A binder for this site on the YbjN domain-containing protein from Tessaracoccus has to cover aromatic and aliphatic side chains while accommodating the charged groups around them. The surface is assembled from helices, a strand and loops, and offers backbone groups as well as side chains for contact.

Target sequence: MASWDELKAFVHREWNATDLDDNNLQLVFELPSLRSQAVVVEHASNEEADWVKFKSAIGQLSEIDLWTAAEALSRKVVGGIIVEEGYVVVVSAMPLANVDRTDIIETMFRITSIADELENQFLGTDSI

Starting minibinder, 91 residues: DEYDVGFASEAKSSDFDYLLDFLKNLVKENFGLDVSEKDIEDLVEEVVENGYDFAMREFDVEKDGKTYTVMIALMRLSSPDKYSAYVEVEQ

Co-folded model of the target and the binder:
């Protein structure tokens, strides 16, 4: 992809995405666990860099054992964990100039599967 | 050496048997591993017949005295009868 506009067009063509604003797309996946998994695709640009981030929240910081989540992610090839607005969020980022369609597809799979896997690990612990 | 390789591919059919064969061939052609239909039937059912947008399965496959962990995921795309598949293998 040469631009954010081209990436947005591709994502809208392949998935049912919603524009949250000019720089943020949301995809929502319905899962067999009867939960939905949201993925946000963010255009993260500044004076020196032009990046795309894939983000998926796995739960609130008050409900998630951050140590356990970080340890589980350490066994994955790609991904990071951040805390954003009180949520634990799995993130993968790449330079927009180097991104092709295969990279987007594979990253979409990886972020969704990691987030779902981690969320499943925490569902049985704090529902009451 | 360690390796963690993933391949994505698109299927243009909602036929159950076609998708089973598509997933089996994706693993065989890219990794040389044979996946049983029993390991992936429920994955295909969940996305194609039950209407979920994403599902995945992870299981071990033995070959030549080595154990491989195979993850297969399937996503429903916005177009009818279109699906994206992803396979990742680690040893």
């Amino acid at each position: 992809m040469a631009s954010w506009d081209e990436l947005k067009a591709f994502v809208h063509r392949e998935w049912n995405a919603t524009d949250l604003d000019d720089n943020n797309l949301q995809l929502v996946f319905e899962l067999p666990s009867l939960r939905s998994q949201a993925v946000v695709v963010e255009h993260a640009s500044n004076e020196e860099a032009d990046w795309v981030k894939f983000k998926s929240a796995i739960g609130q910081l008050s409900e998630i054992d951050l140590w356990t989540a970080a340890e589980a992610l350490s066994r994955k090839v790609v991904g990071g964990i951040i805390v954003e607005e009180g949520y634990v969020v799995v993130v993968s980022a790449m330079p927009l100039a180097n991104v092709d369609r295969t990279d987007i597809i594979e990253t979409m799979f990886r972020i969704t599967s990691i987030a779902d896997e981690l969320e499943n690990q925490f569902l049985g612990t704090d529902s009451i | 050496d360690e390796y963690d390789v993933g391949f994505a591919s698109e299927a243009k059919s909602s036929d159950f048997d076609y998708l089973l064969d598509f997933l089996k061939n994706l693993v065989k052609e890219n990794f040389g591993l044979d996946v049983s239909e029993k390991d992936i039937e429920d994955l295909v059912e969940e996305v194609v017949e039950n209407g979920y947008d994403f599902a995945m399965r992870e299981f071990d496959v033995e070959k030549d005295g080595k154990t491989y962990t195979v993850m297969i995921a399937l996503m429903r795309l916005s177009s009818p009868d279109k699906y994206s598949a992803y396979v990742e293998v680690e040893q």

All structures and binding effects described here are computed, and none is measured. Each candidate is compared with its parent, the best design up to that point, and every mutation is in the binder.

The first candidate has lysine in place of Phe7, and predicted affinity increases. Both side chains, on the first strand, only graze target Glu106, but the binder's neighboring Ala8 now packs against that glutamate. A positive charge may suit this acidic neighbor, although no salt bridge appears. Lys7 is carried forward.

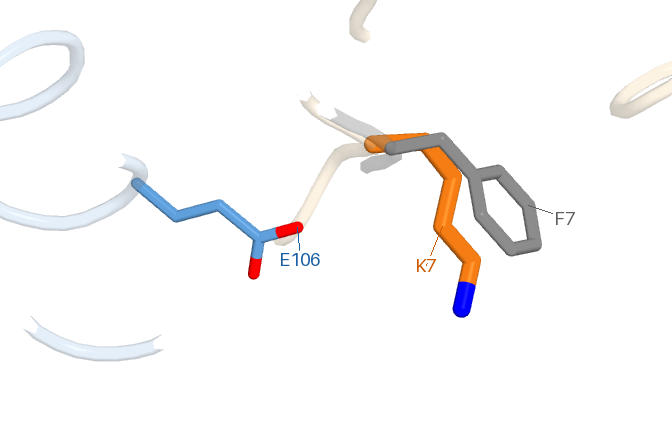
Lysine in place of Phe7 beside target Glu106, with the old side chain gray, the new one orange and target residues blue. Each close-up shows one of several predicted models, with close polar atoms joined by dashes; the text goes by what most predictions agree on, which may be fewer bonds.

Tryptophan in place of Asp4, together with valine in place of Met75, is strongly disfavored by the calculation. Trp4, in a loop, gains packing on target Val77. On the third strand, Met75 reaches target Trp15, Phe29 and Phe109, whereas the shorter valine meets only Ile105 and Phe109, and the pose shifts. Lost aromatic contact is a plausible cause, but the two mutations are not separated.

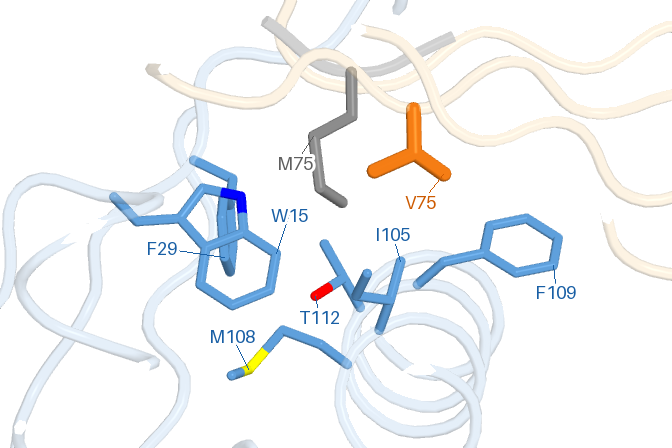
Valine in place of Met75, with target Trp15, Phe29, Ile105 and Phe109.

With lysine in place of Glu46, the modelled interaction gets weaker. Either side chain packs on target Pro32 from the binder's second helix, so the contacts do not explain the cost of reversing the charge.

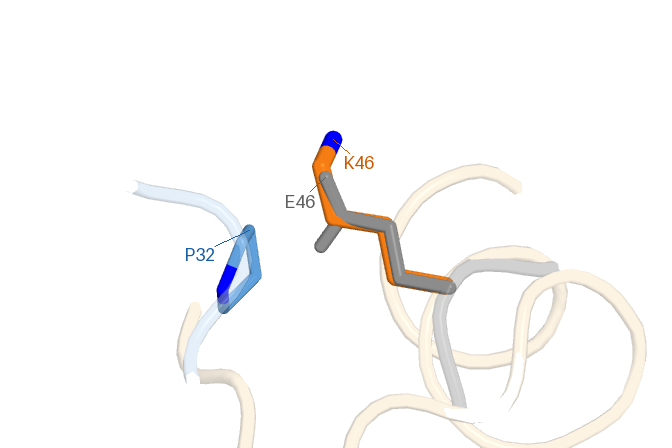
Lysine in place of Glu46, with target Pro32.

Aspartate in place of Leu74 lowers predicted affinity sharply. Position 74 makes only marginal contact with target Phe109 before and after. Because strand side chains alternate sides and the binder's Ala73 and Met75 face the target, it probably points into the binder's core, where a carboxylate would be costly.

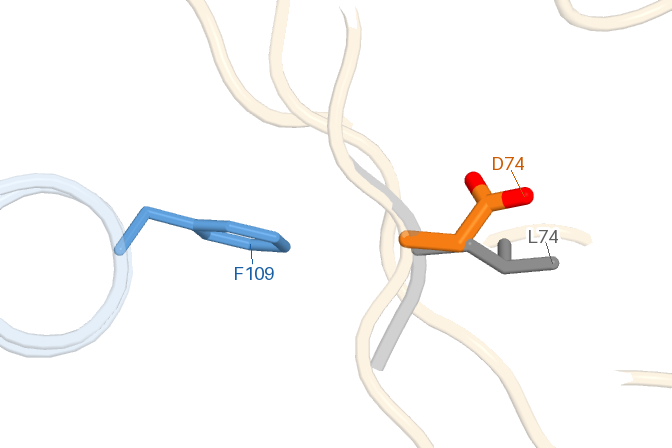
Aspartate in place of Leu74, with target Phe109.

The candidate with arginine in place of Tyr86 is expected to be a much weaker binder. The tyrosine, on the fourth strand, lies against target Glu106, Phe109 and Arg110. Arginine forms a salt bridge to Glu106 but brings a like charge close to Arg110, and the binder's Ala8 loses its packing and backbone hydrogen bond with Glu106. A neutral ring seems better suited to a spot between opposite charges.

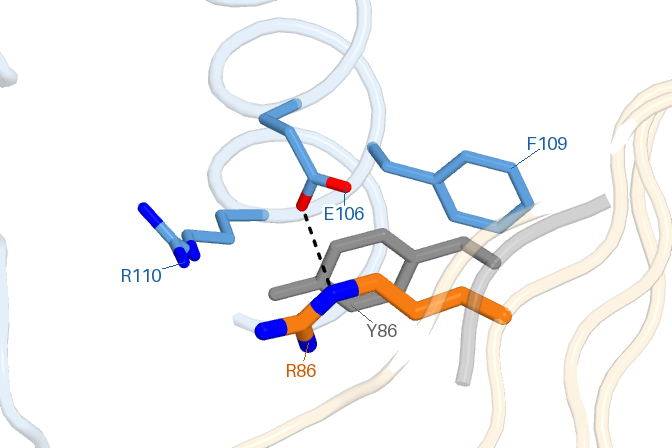
Arginine in place of Tyr86, with target Glu106, Phe109 and Arg110.

Serine in place of Tyr52, combined with aspartate in place of Ser78, makes the design far less likely to bind, by the model. In the parent, these loop residues hold separate parts of the target: Tyr52 covers Glu30, Leu31 and Pro32, while Ser78 hydrogen-bonds to the backbone of Arg13 and Glu14 and touches Trp15. The candidate cannot be placed reliably, so its contacts are unknown and either mutation could be responsible.

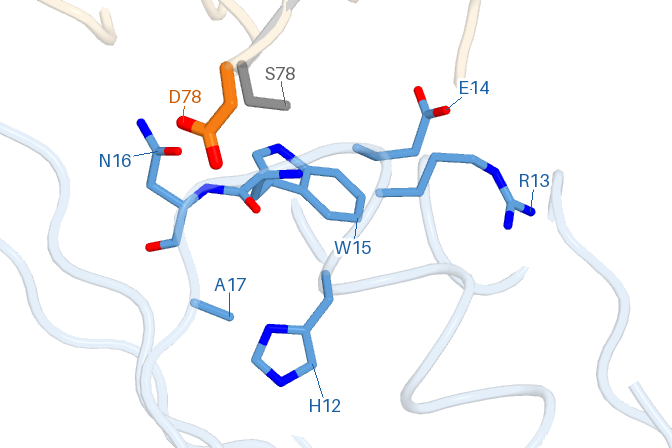
Aspartate in place of Ser78, superimposed on the parent's pose, with target His12 through Ala17.

Threonine in place of Ser84 and glycine in place of Ala85 leave predicted affinity essentially unchanged. On the fourth strand, position 84 still packs on target Phe109 and position 85 still barely reaches it. The added methyl group appears to be tolerated, and the parent is retained.

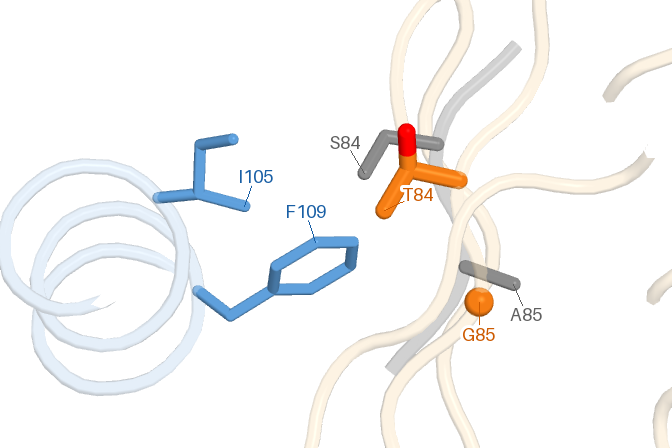
Threonine in place of Ser84 and glycine in place of Ala85, with target Ile105 and Phe109.

Asparagine in place of Asp4, paired with lysine in place of Ser78, is favored by the calculation. Position 4 remains at the margin of target Val77. Lys78 keeps the backbone-to-backbone hydrogen bond with target Glu14, exchanges the serine's other bonds for one to the His12 backbone, and packs on Asn16 as well as Trp15. The binder's Lys82 also gains a salt bridge to Glu14. An ammonium group could suit the carbonyls exposed at the end of this target helix, though Lys78 is not tested alone. Both mutations pass into the new parent.

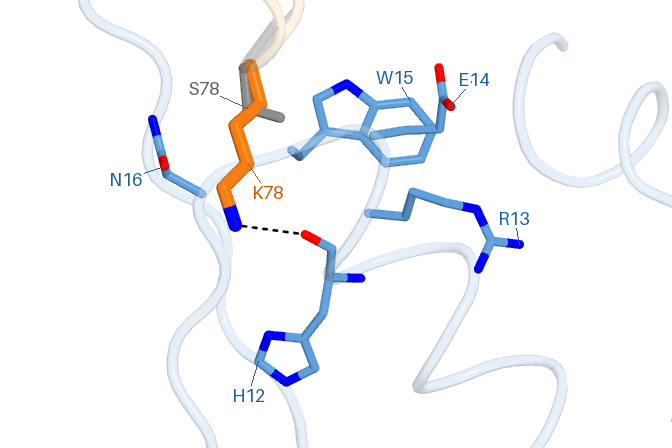
Lysine in place of Ser78, with target His12 through Asn16.

Predicted affinity decreases with glutamate in place of Tyr52. The glutamate still touches target Leu31 and Pro32 but loses contact with Glu30. A broad ring presumably covers this largely nonpolar ridge better than a carboxylate, which may also be unwelcome near Glu30.

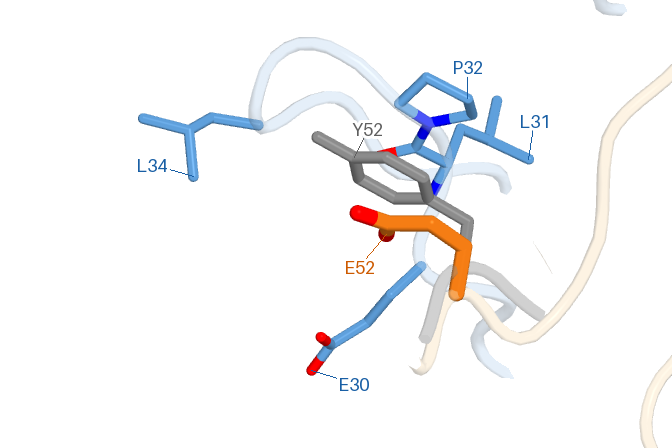
Glutamate in place of Tyr52, with target Glu30, Leu31, Pro32 and Leu34.

Phenylalanine in place of Asp53 makes the modelled interaction much weaker. The aspartate, in the loop before the second strand, packs on target Phe29 and Glu30 and bonds to the Glu30 backbone through both its main chain and its side chain. Phenylalanine loses these contacts and barely reaches Glu30, from which the binder's Tyr52 also separates. The strand edge evidently needs a hydrogen-bonding partner more than added hydrophobic bulk.

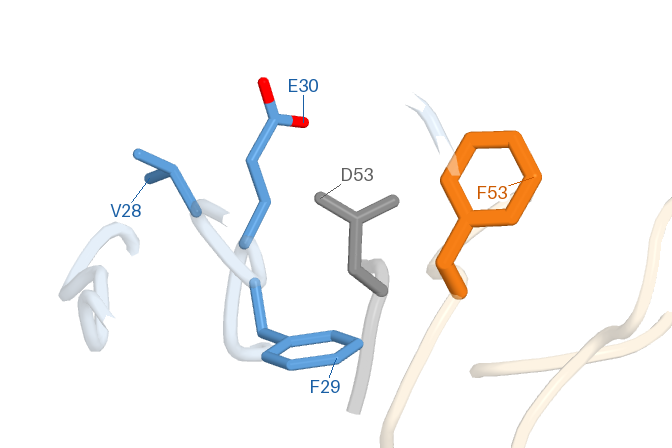
Phenylalanine in place of Asp53, with target Val28, Phe29 and Glu30.

Tyrosine in place of Phe54 and phenylalanine in place of Tyr86 give a design expected to be a weaker binder. On the second strand, Tyr54 keeps the contacts with target Leu31, Phe109, Thr112 and Ser113. Phe86 keeps its packing but cannot hydrogen-bond to target Arg110, and the binder's Ala8 loses its hold on Glu106. The cost could come from adding a hydroxyl in an enclosed spot, from removing one at a polar edge, or from both.

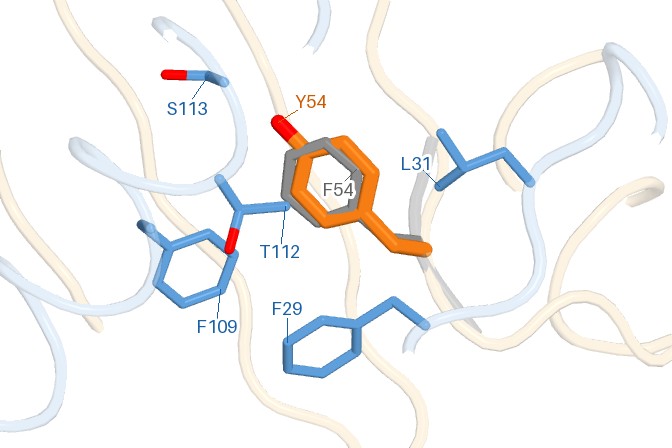
Tyrosine in place of Phe54, with target Phe29, Leu31, Phe109, Thr112 and Ser113.

Glutamate in place of Lys82 is neither favored nor disfavored by the calculation. This fourth-strand position gives up its salt bridge to target Glu14, and the binder's Tyr86 loses its hydrogen bond to target Arg110. Neither interaction seems to contribute much, and the parent stays.

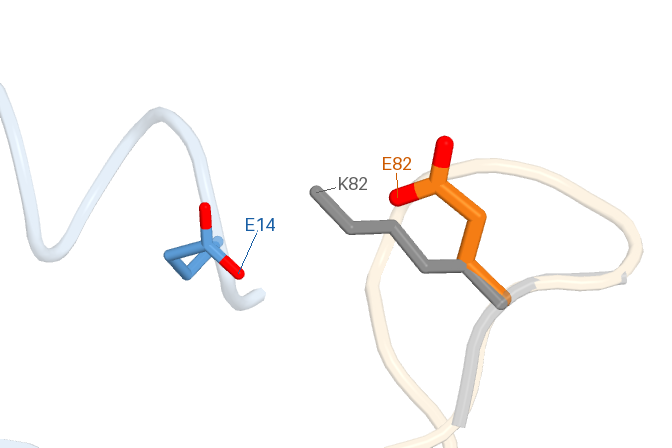
Glutamate in place of Lys82, with target Glu14.

With methionine in place of both Leu74 and Leu77, predicted affinity increases. Met74 remains barely in contact with target Phe109 and, unlike aspartate, keeps the position nonpolar. In the loop, Leu77 packs on target Trp15, while Met77 reaches Glu14 too. The binder's Phe54 gains contact with target Phe29, although Tyr86 loses its bond to Arg110. Flexible side chains may allow a closer fit, but the credit cannot be divided between them. This candidate becomes the parent.

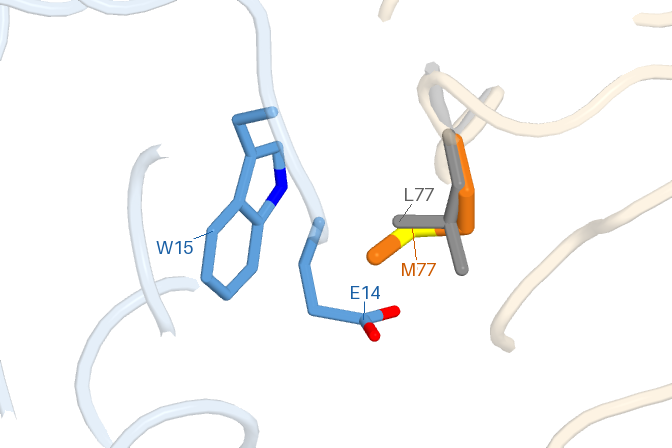
Methionine in place of Leu77, with target Glu14 and Trp15.

Valine in place of Ala85, along with tyrosine in place of Glu88, is disfavored by the calculation. Both fourth-strand positions are peripheral: 85 skims target Phe109 as before, and 88 trades a faint contact with target Arg110 for one with Lys76. The binder's Ala8 loses its backbone bond to target Glu106 and its packing on Phe109, which suggests an indirect effect.

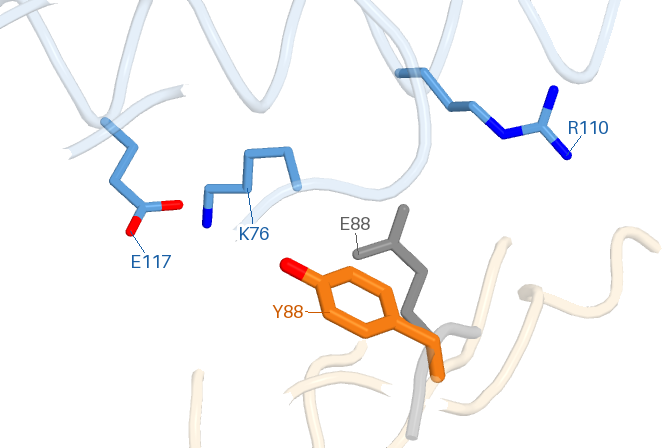
Tyrosine in place of Glu88, with target Lys76, Arg110 and Glu117.

The modelled interaction gets weaker with leucine in place of Tyr52 and isoleucine in place of Met77. Leu52 retains contact with target Leu31 and Pro32, but Ile77 touches only Glu14 and loses Trp15. New polar contacts elsewhere, including a salt bridge from binder Glu10 to target Arg101, do not compensate. The lost tryptophan contact and the missing ring at 52 are both possible causes.

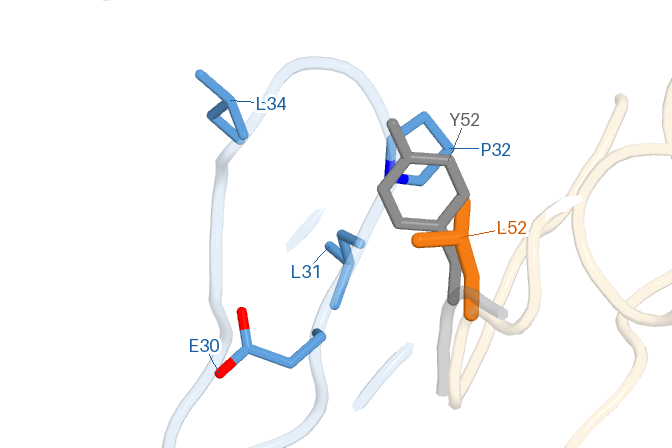
Leucine in place of Tyr52, with target Glu30, Leu31, Pro32 and Leu34.

Aspartate in place of Phe54, with threonine in place of Glu88, produces a large decrease in predicted affinity. Phe54 sits among target Phe29, Leu31, Phe109, Thr112 and Ser113. Aspartate keeps only Phe29 and a hydrogen bond to Thr112, while Thr88 gives up a contact with target Arg110 that is already slight. Replacing the central ring with a charge is the likelier cause, although it is not isolated.

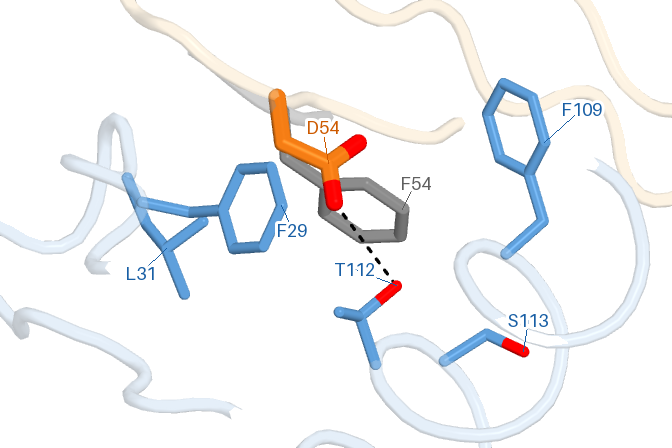
Aspartate in place of Phe54, with target Phe29, Leu31, Phe109, Thr112 and Ser113.

A candidate with aspartate in place of Glu46 and glutamine in place of Glu90 is about as likely to bind as the parent, by the model. Asp46 still packs on target Pro32, and position 90, on the fourth strand, remains at the fringe of target Arg75. Given the earlier lysine result, charge may matter more than length at 46. Neither mutation is kept.

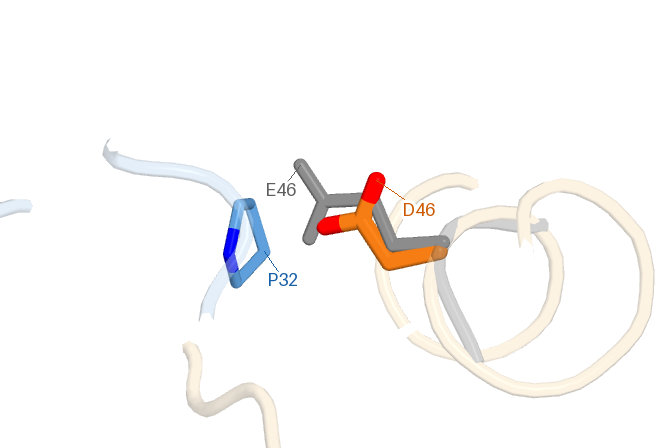
Aspartate in place of Glu46, with target Pro32.

Serine in place of Ala8 and threonine in place of Ser84 leave the modelled interaction about the same. Ser8, on the first strand, adds a side-chain hydrogen bond to target Glu106 but loses packing on Phe109, changes that may offset each other. Thr84 again rests on Phe109, and the parent is retained.

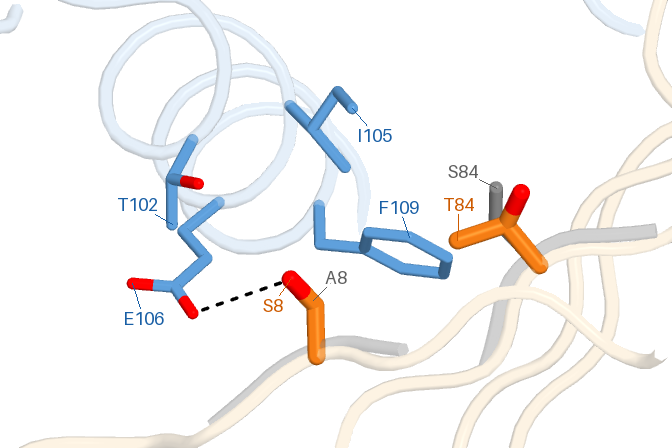
Serine in place of Ala8 and threonine in place of Ser84, with target Thr102, Ile105, Glu106 and Phe109.

The best design overall carries Asn4, Lys7, Met74, Met77 and Lys78. It is expected to be a much stronger binder than the starting design, and its interface is modelled with confidence.

Final sequence: DEYNVGKASEAKSSDFDYLLDFLKNLVKENFGLDVSEKDIEDLVEEVVENGYDFAMREFDVEKDGKTYTVMIAMMRMKSPDKYSAYVEVEQ

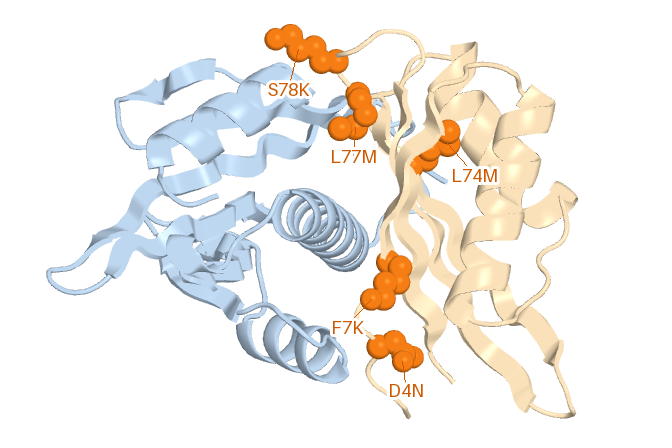
The final complex, with the target pale blue, the binder pale orange and the side chains that differ from the start as orange spheres.

For this target, the predictions favor nonpolar coverage of the patch around its Trp15, Phe29, Leu31 and Phe109. The binder supplies this with phenylalanine at 54 and a long, flexible methionine at 75, supported by small residues at 8, 73 and 84. Tyrosine is preferred at 52, over target Leu31 and Pro32, and at 86, between target Glu106 and Arg110. Backbone hydrogen bonds secure the edges, with binder Asp53 at target Glu30 and binder Lys78 at target His12 and Glu14, beside a methionine at 77 that reaches Trp15.

Elsewhere on the binder, the calculations favor lysine over phenylalanine at 7, an acidic residue at 46 and a nonpolar one at 74. They argue against charged replacements at 52, 74 and 86 and a bulky hydrophobe at 53, and, on evidence from paired mutations, against aspartate at 54 and β-branched residues at 75 and 77. Peripheral salt bridges appear to be a poor exchange for aromatic packing or backbone hydrogen bonds.